User: Which surface does this minibinder cover? The target is a SpoOB alpha-helical domain-containing protein from Sporosarcina.

Target: MNKSELTVRDAMKFARHDFLNELQLILMHMDLNNVPEARRKLLEATEHMRNDSQLSGLDMPVLETWLLTFDWNYSAFTKELETTIVPSTSARKADDQVIVEVLDGIFQQLVNGADPYADNRVNITVVITGDEWEVSLSLPGQTAPIVWNDVYEKEWAAELSRDNEYWTFTIRGH

Starting binder, 81 residues: GREEQIARIEARAAADEAGLAQLRAALEALARRIQESLRGASEESRRTFDDAIDLQRRLMQRDTEAIRAIYREELEEARRQ

Predicted complex (target, then binder):
């Protein structure tokens, strides 16, 4: 059994046991008539499952491992994940080591500016088309969450934009 | 020899499938209890929970299929030797 197959089997087992534990906590709060906490736990369990479903079929072990361990490494944040594999005739595949290096570098900066007492939600979108990849990060904020520089624009075709309440970073590579 | 290797693979496959079946049964038992406790809750809360349980069912089915595929390949390799 190769390392990637063992990791996937372990992740399946962990995710299922973790979800059942979350259901038991929900039931405990309902038995104690603590409806607000039971509802909060239900929403958390639903979010965890949606994030887990986004890893299905990705077939990028380095990226999958980073996403699975995100909550441990960046506990100040709550991620909402969306992944898309666009059909492609390219013989080359995107390098998920590079994608992870970009993501991790950005979150190392983001964690320095995060308010540990706020609900730091971040939307992470990953789109893979053959050997091309695009990562978009959206998060709320009153100030720019990272130090923008020319390296991002030159090397990664990066964009930083602001909607009324959100900063969006989009970084592309191949 | 080969017959012992095949028996070990088959035993591991049966154990993993039995474990998944136990998790599915636990899911359904806990879900039923939580659904009973959601009587009188908002439609949004009930739908959110039902959607979560349906997704977990699909993930457990995917897991079962993946486990079967892994062991099928191991058995084919063992039988070729």
């Amino acid at each position: 059994m190769n390392k990637s197959e063992l990791t996937v089997r372990d992740a399946m087992k962990f995710a299922r046991h973790d979800f059942l534990n979350e259901l038991q906590l929900i039931l405990m709060h309902m038995d104690l008539n603590n409806v607000p906490e039971a509802r909060r736990k239900l929403l958390e369990a639903t979010e965890h499952m949606r994030n887990d479903s986004q890893l299905s079929g990705l077939d990028m072990p380095v990226l999958e491992t980073w996403l699975l361990t995100f909550d441990w490494n960046y506990s100040a944040f709550t991620k909402e994940l969306e992944t898309t594999i666009v059909p492609s005739t390219s013989a080359r595949k995107a390098d998920d080591q590079v994608i992870v290096e970009v993501l991790d570098g950005i979150f190392q900066q983001l964690v320095n500016g995060a308010d540990p007492y706020a609900d730091n939600r971040v939307n992470i979108t990953v789109v893979i088309t053959g050997d091309e990849w695009e990562v978009s990060l959206s998060l709320p904020g009153q100030t720019a969450p990272i130090v923008w520089n020319d390296v991002y624009e030159k090397e990664w075709a990066a964009e930083l934009s602001r909607d009324n309440e959100y900063w969006t970073f989009t970084i592309r590579g191949h | 020899g080969r017959e012992e290797q095949i028996a070990r693979i088959e035993a591991r496959a049966a154990a993993d499938e039995a474990g998944l079946a136990q998790l599915r049964a636990a899911l359904e038992a806990l879900a039923r209890r939580i659904q009973e406790s959601l009587r009188g809750a908002s439609e949004e809360s009930r739908r959110t929970f039902d959607d979560a349980i349906d997704l977990q069912r699909r993930l457990m089915q995917r897991d079962t299929e993946a486990i079967r595929a892994i062991y099928r390949e191991e058995l084919e390799e063992a039988r070729r030797q």

Reply: The site is a mostly helical surface near the target's N-terminus, with both hydrophobic and charged side chains. All structures and binding outcomes here, however plausible, are computed rather than measured. Each mutant is made from and compared with the template, the best design so far. Residues are the binder's unless labelled as the target's.

User: The start has no reliable pose, so the contacts of Leu20 in helix 1 are unknown. Is Leu20→Tyr expected to bind worse?

Reply: No, it is predicted to bind far better, and becomes the template. Tyr20 rests against target Lys13 and hydrogen-bonds to its backbone. Leucine's side chain cannot make that bond, so gaining it may help settle the pose.

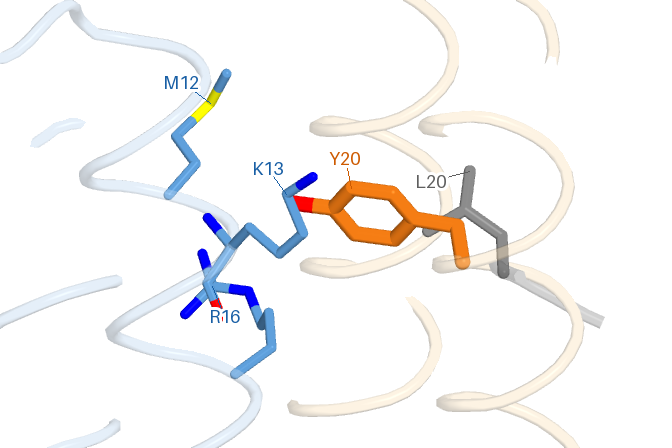
Leu20→Tyr, with the old side chain gray, the new one orange, and target Met12, Lys13 and Arg16 blue. Here and below, any dashes link polar atoms that lie close in one sampled model; the text follows the consensus of the predictions, so the two can differ.

User: I only have budget for predicted improvements. Does Tyr20→Ile with Asp63→Val qualify? Tyr20 holds target Lys13, while Asp63 in helix 2 touches target Met12 and salt-bridges to target Arg16.

Reply: It doesn't; predicted binding drops sharply. No dependable pose emerges. Both edits remove polar groups that contact the target, and either could be responsible.

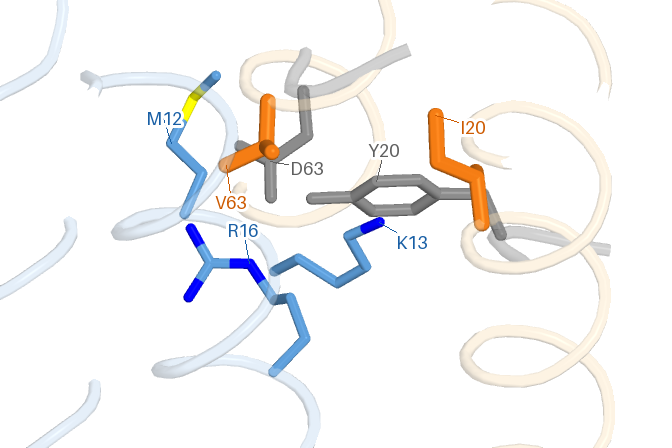
Tyr20→Ile and Asp63→Val laid onto the template's pose, beside target Met12, Lys13 and Arg16.

User: Is Asp63→Glu, keeping the charge beside target Met12 and Arg16, predicted to bind less well than the template?

Reply: Yes, far less well in the prediction. Glu63 keeps the salt bridge, but Tyr20 loses its backbone hydrogen bond and Ile70 leaves target Arg9. The extra methylene probably upsets the spacing across the interface.

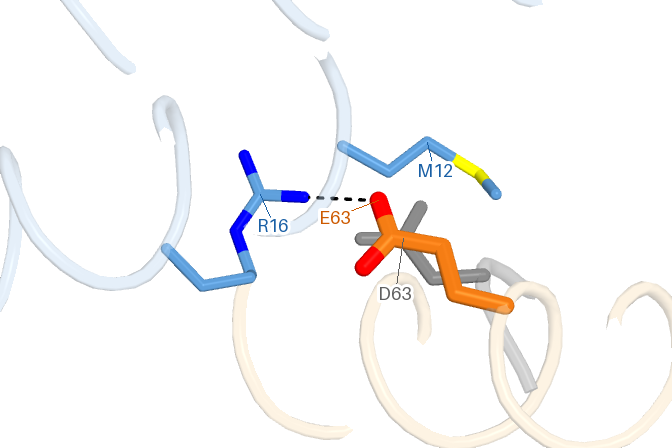
Asp63→Glu beside target Met12 and Arg16.

User: Leu55 in helix 2 lies against target Met49 and Ser53. Is Leu55→Glu expected to bind worse?

Reply: No, it is predicted to bind better, and the edit is kept. Glu55 retains both contacts and adds a hydrogen bond to target Ser53, while Arg62 gains one to target Ser56. Glutamate seems to suit this mixed patch, offering carbons for packing and an acceptor for serine.

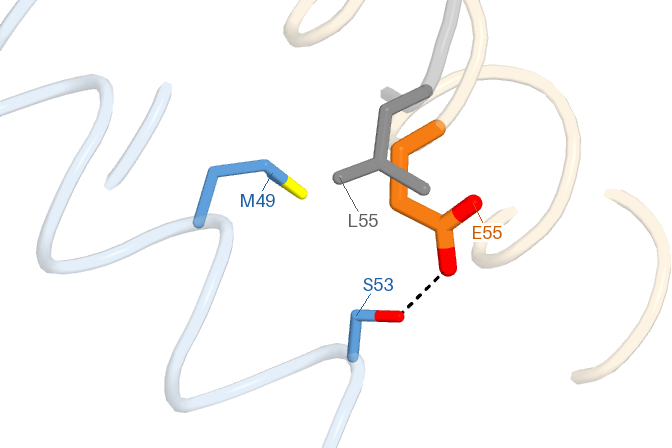
Leu55→Glu beside target Met49 and Ser53.

User: Tyr71, late in helix 2, leans on target Arg9. Does Tyr71→Asn qualify as an improvement?

Reply: It doesn't; computed binding goes down. Asn71 hydrogen-bonds to target Arg9, but Ile70 loses contact with that arginine. A small amide apparently cannot replace a ring's broad surface.

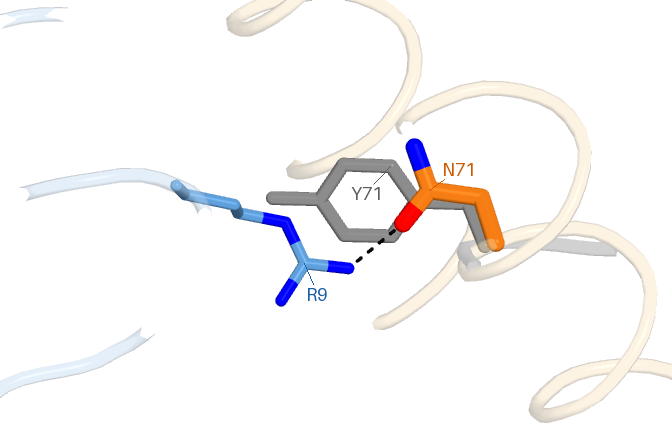
Tyr71→Asn beside target Arg9.

User: Is Leu30→Ile with Arg62→Gln predicted to bind less well? Leu30 in helix 1 touches target Leu20, Leu23 and Gln24. Arg62 in helix 2 hydrogen-bonds to target Ser56 and pairs with target Glu64, but sits near the positive target Arg16.

Reply: Yes, it is predicted to bind far less well. Ile30 loses target Leu20, and Gln62 only grazes target Ser56. Poorer packing, lost polar bonds or both could explain it.

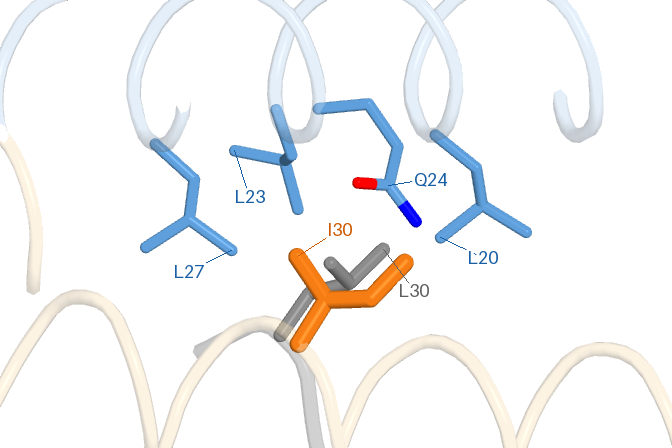
Leu30→Ile among target Leu20, Leu23, Gln24 and Leu27.

User: Is Tyr71→Trp, enlarging the ring against target Arg9, expected to bind worse?

Reply: No, about equally in the prediction, so the template keeps tyrosine. Trp71 also lies against target Arg9, suggesting that either ring supplies enough surface.

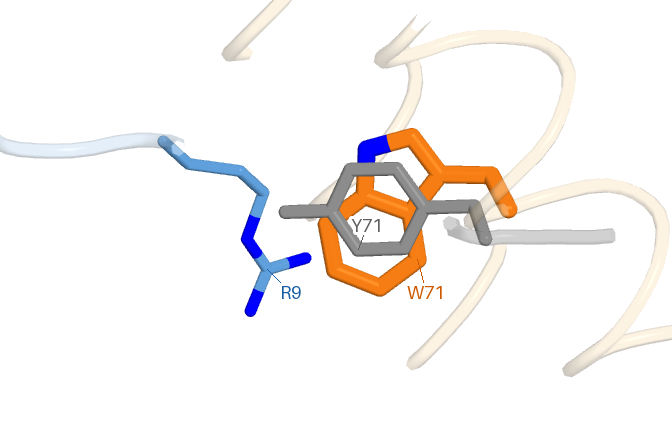
Tyr71→Trp beside target Arg9.

User: Does Phe49→Tyr with Glu55→Arg earn a place in my budget? Phe49 in helix 2 contacts target Leu23 and Leu42; Glu55 meets target Met49 and Ser53.

Reply: It doesn't; predicted binding falls steeply. There is no trustworthy pose to interpret. A hydroxyl among leucines could be costly, as could losing glutamate's acceptor, but the effects are not separated.

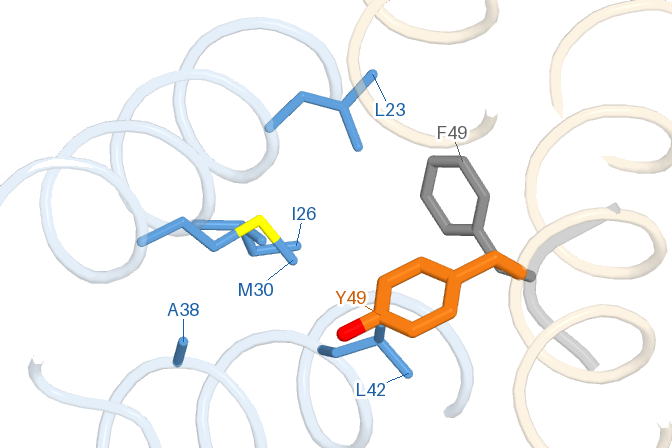
Phe49→Tyr laid onto the template's pose, near target Leu23, Ile26, Met30 and Leu42.

User: Ala26 in helix 1 just brushes target Leu20, and Gln56 in helix 2 touches target Phe19 and Met49. Is Ala26→Val with Gln56→Arg predicted to bind less well?

Reply: Yes, modelled binding is far weaker. Val26 gains packing and Arg56 pairs with target Glu22, yet the pose shifts, breaking the bonds from Asp16 and Tyr20 to target Lys13. The new contacts seem to come at the expense of the overall fit.

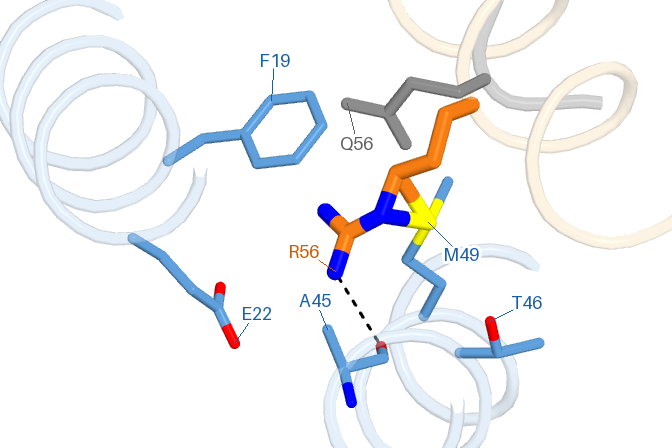
Gln56→Arg near target Phe19, Glu22 and Met49, with the old binder laid onto the new pose.

User: Does Ser45→Leu with Arg62→Asp qualify? Ser45, early in helix 2, hardly reaches target Arg39; Arg62 still bonds to target Ser56 and Glu64, close to target Arg16.

Reply: It qualifies; predicted binding goes up, and both edits join the template. Leu45 nestles against target Arg39 and Leu42. Asp62 gives up the salt bridge but still hydrogen-bonds to target Ser56. Added packing and relief of repulsion from target Arg16 may both contribute.

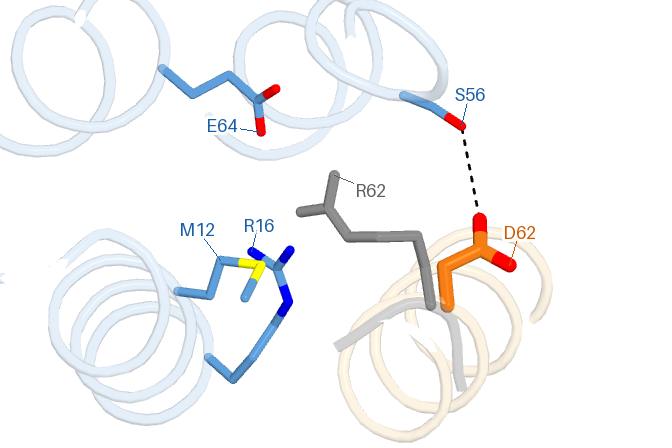
Arg62→Asp near target Met12, Arg16, Ser56 and Glu64.

User: Leu59, midway along helix 2, touches target Arg16, Asp52 and Ser53. Is Leu59→His expected to bind less well?

Reply: Yes, far less well by prediction. His59 contacts target Arg16, Met49 and Ser53, while Tyr20 loses its hydrogen bond and Glu55 its packing against target Ser53. The flat, polar ring may fit this space poorly.

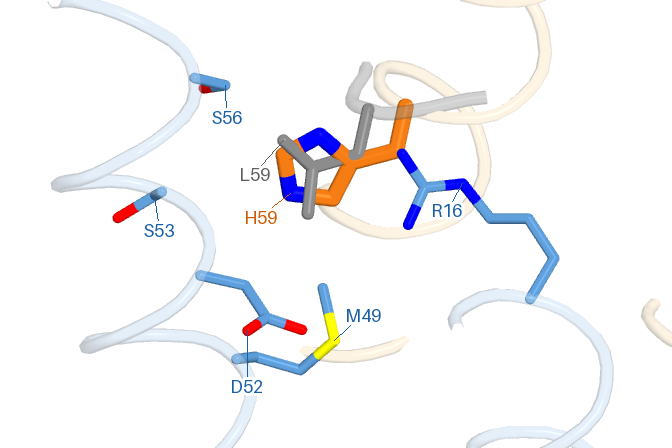
Leu59→His among target Arg16, Met49, Asp52 and Ser53.

User: Is Asp63→Thr, replacing the partner of target Met12 and Arg16, expected to bind worse?

Reply: Yes, it is predicted to bind far worse. Its placement becomes uncertain, plausibly because neutral threonine cannot form the salt bridge.

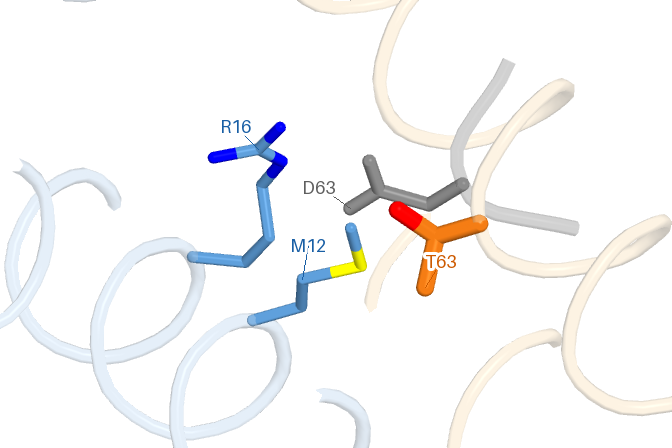
Asp63→Thr beside target Met12 and Arg16.

User: Arg33 in helix 1 touches target Leu27 and pairs with target Asp31; Ala66 in helix 2 grazes target Met12. Does Arg33→Val with Ala66→Arg make my budget?

Reply: It does; computed binding rises, and both edits carry forward. Val33 keeps the leucine contact without the salt bridge, and Asp62 loses its hydrogen bond. Arg66 covers target Met12 and pairs with target Glu64. That pairing is a plausible benefit, though neither edit is tested alone.

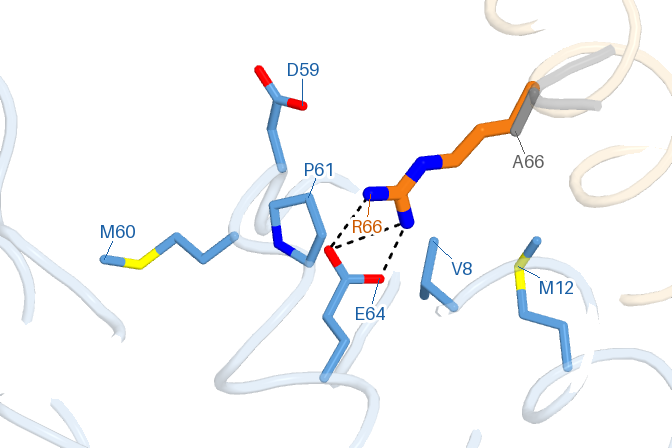
Ala66→Arg near target Val8, Met12, Pro61 and Glu64.

User: Leu45 contacts target Arg39 and Leu42, and Arg58 in helix 2 hydrogen-bonds to target Ser56. Is Leu45→Trp with Arg58→Ser expected to bind less well?

Reply: Yes, predicted binding is weaker. Trp45 additionally reaches target Ala38, but Ser58 makes no lasting contact, and Ile34 and Ile53 lose packing. The ring's bulk or serine's short reach could be responsible.

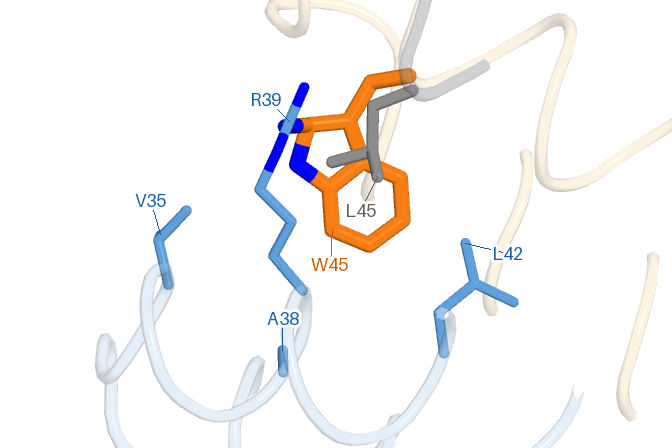
Leu45→Trp beside target Val35, Ala38, Arg39 and Leu42.

User: Gln56 now rests on target Phe19, and Asp63 still meets target Met12 and Arg16. Is Gln56→Val with Asp63→Glu expected to bind worse?

Reply: Yes, worse in the prediction. Val56 touches target Phe19 and Thr46, but the binder shifts and Glu63 lacks the salt bridge. Glutamate's earlier result makes it a suspect, without clearing valine.

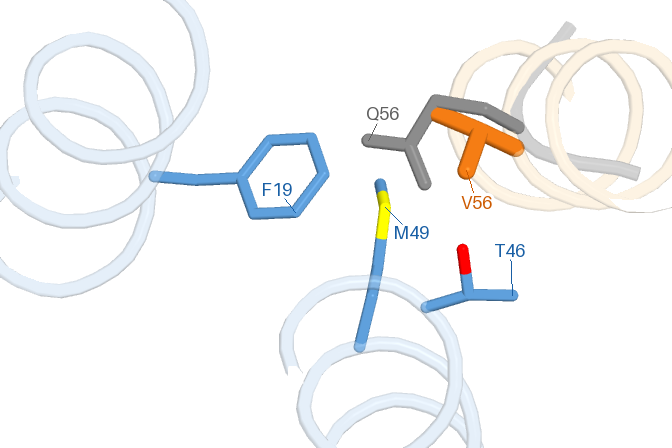
Gln56→Val near target Phe19, Thr46 and Met49, with the old binder laid onto the new pose.

User: Does Asp63→Leu, at that same contact with target Met12 and Arg16, qualify?

Reply: It doesn't; expected binding drops greatly. The pose moves, Leu63 finds no stable partner, and Asp16 and Tyr20 lose contacts with target Lys13. Aspartate's charge and length both appear to position the binder.

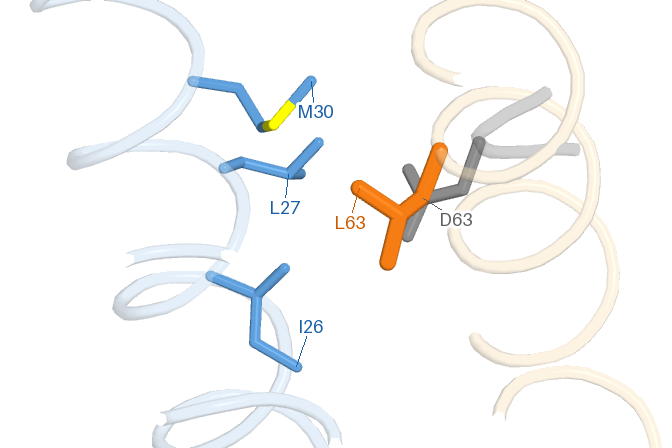
Asp63→Leu with target Ile26, Leu27 and Met30, the old binder laid onto the new pose.

User: Ile53 in helix 2 sits against target Phe19. Is Ile53→Tyr expected to bind less well?

Reply: Yes, it is predicted to bind less well. Tyr53 has no consistent target contact, and Ile70 and Glu74 disengage from target Arg9. The ring probably cannot settle where isoleucine fits.

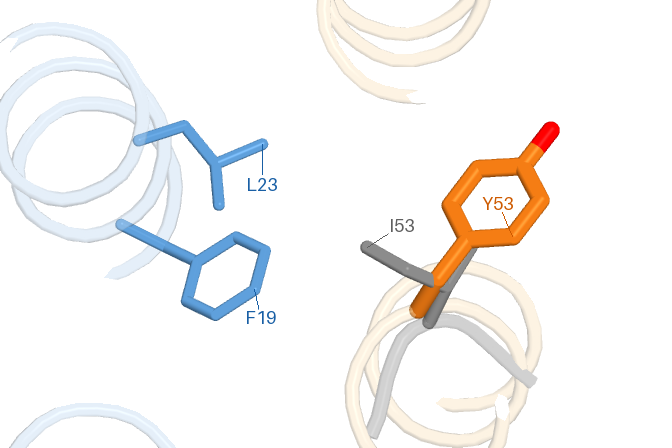
Ile53→Tyr near target Phe19 and Leu23.

User: Leu59 now touches target Arg16, and Tyr71 touches target Arg9. Is Leu59→His with Tyr71→Glu predicted to bind worse?

Reply: Yes, modelled binding is worse. His59 reaches more neighbours, but Glu55 loses its bond to target Ser53, and Glu71 does not engage target Arg9 despite the opposite charge. Earlier mutants at these positions suggest that both edits could hurt.

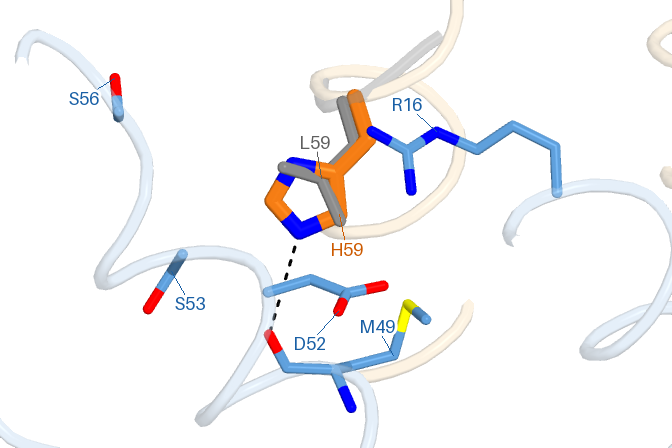
Leu59→His among target Arg16, Met49, Asp52, Ser53 and Ser56.

User: Which design ranks best overall?

Reply: The template carrying Leu20→Tyr, Arg33→Val, Ser45→Leu, Leu55→Glu, Arg62→Asp and Ala66→Arg. It is predicted to bind far better than the start, with a confidently modelled interface.

Final binder: GREEQIARIEARAAADEAGYAQLRAALEALARVIQESLRGASEELRRTFDDAIDEQRRLMQDDTERIRAIYREELEEARRQ

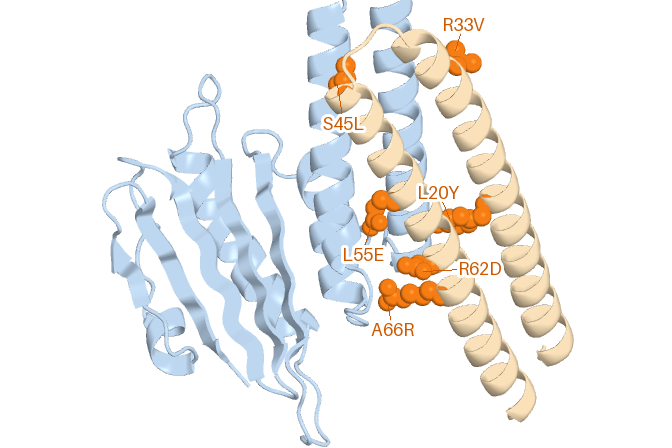
The final complex, with the target pale blue, the binder pale orange and side chains that differ from the start as orange spheres.

User: What does this target want from a binder?

Reply: The predictions most strongly favor tyrosine at 20, bonding to the backbone of target Lys13, and aspartate at 63, pairing with target Arg16, with Leu59 packed alongside. They also favor glutamate at 55 for target Ser53 and an aromatic ring at 71 for target Arg9.

Leu30, Ile34, Phe49 and Ile53 cover the hydrophobic patch around target Phe19 and Leu23. Leu45 with Asp62, and Val33 with Arg66, are supported only as pairs.

The predictions argue against replacing Asp63, even with glutamate, and against histidine at 59, tyrosine at 53 or losing the ring at 71. They also disfavor mutants that gain local contacts while loosening the hold on target Lys13.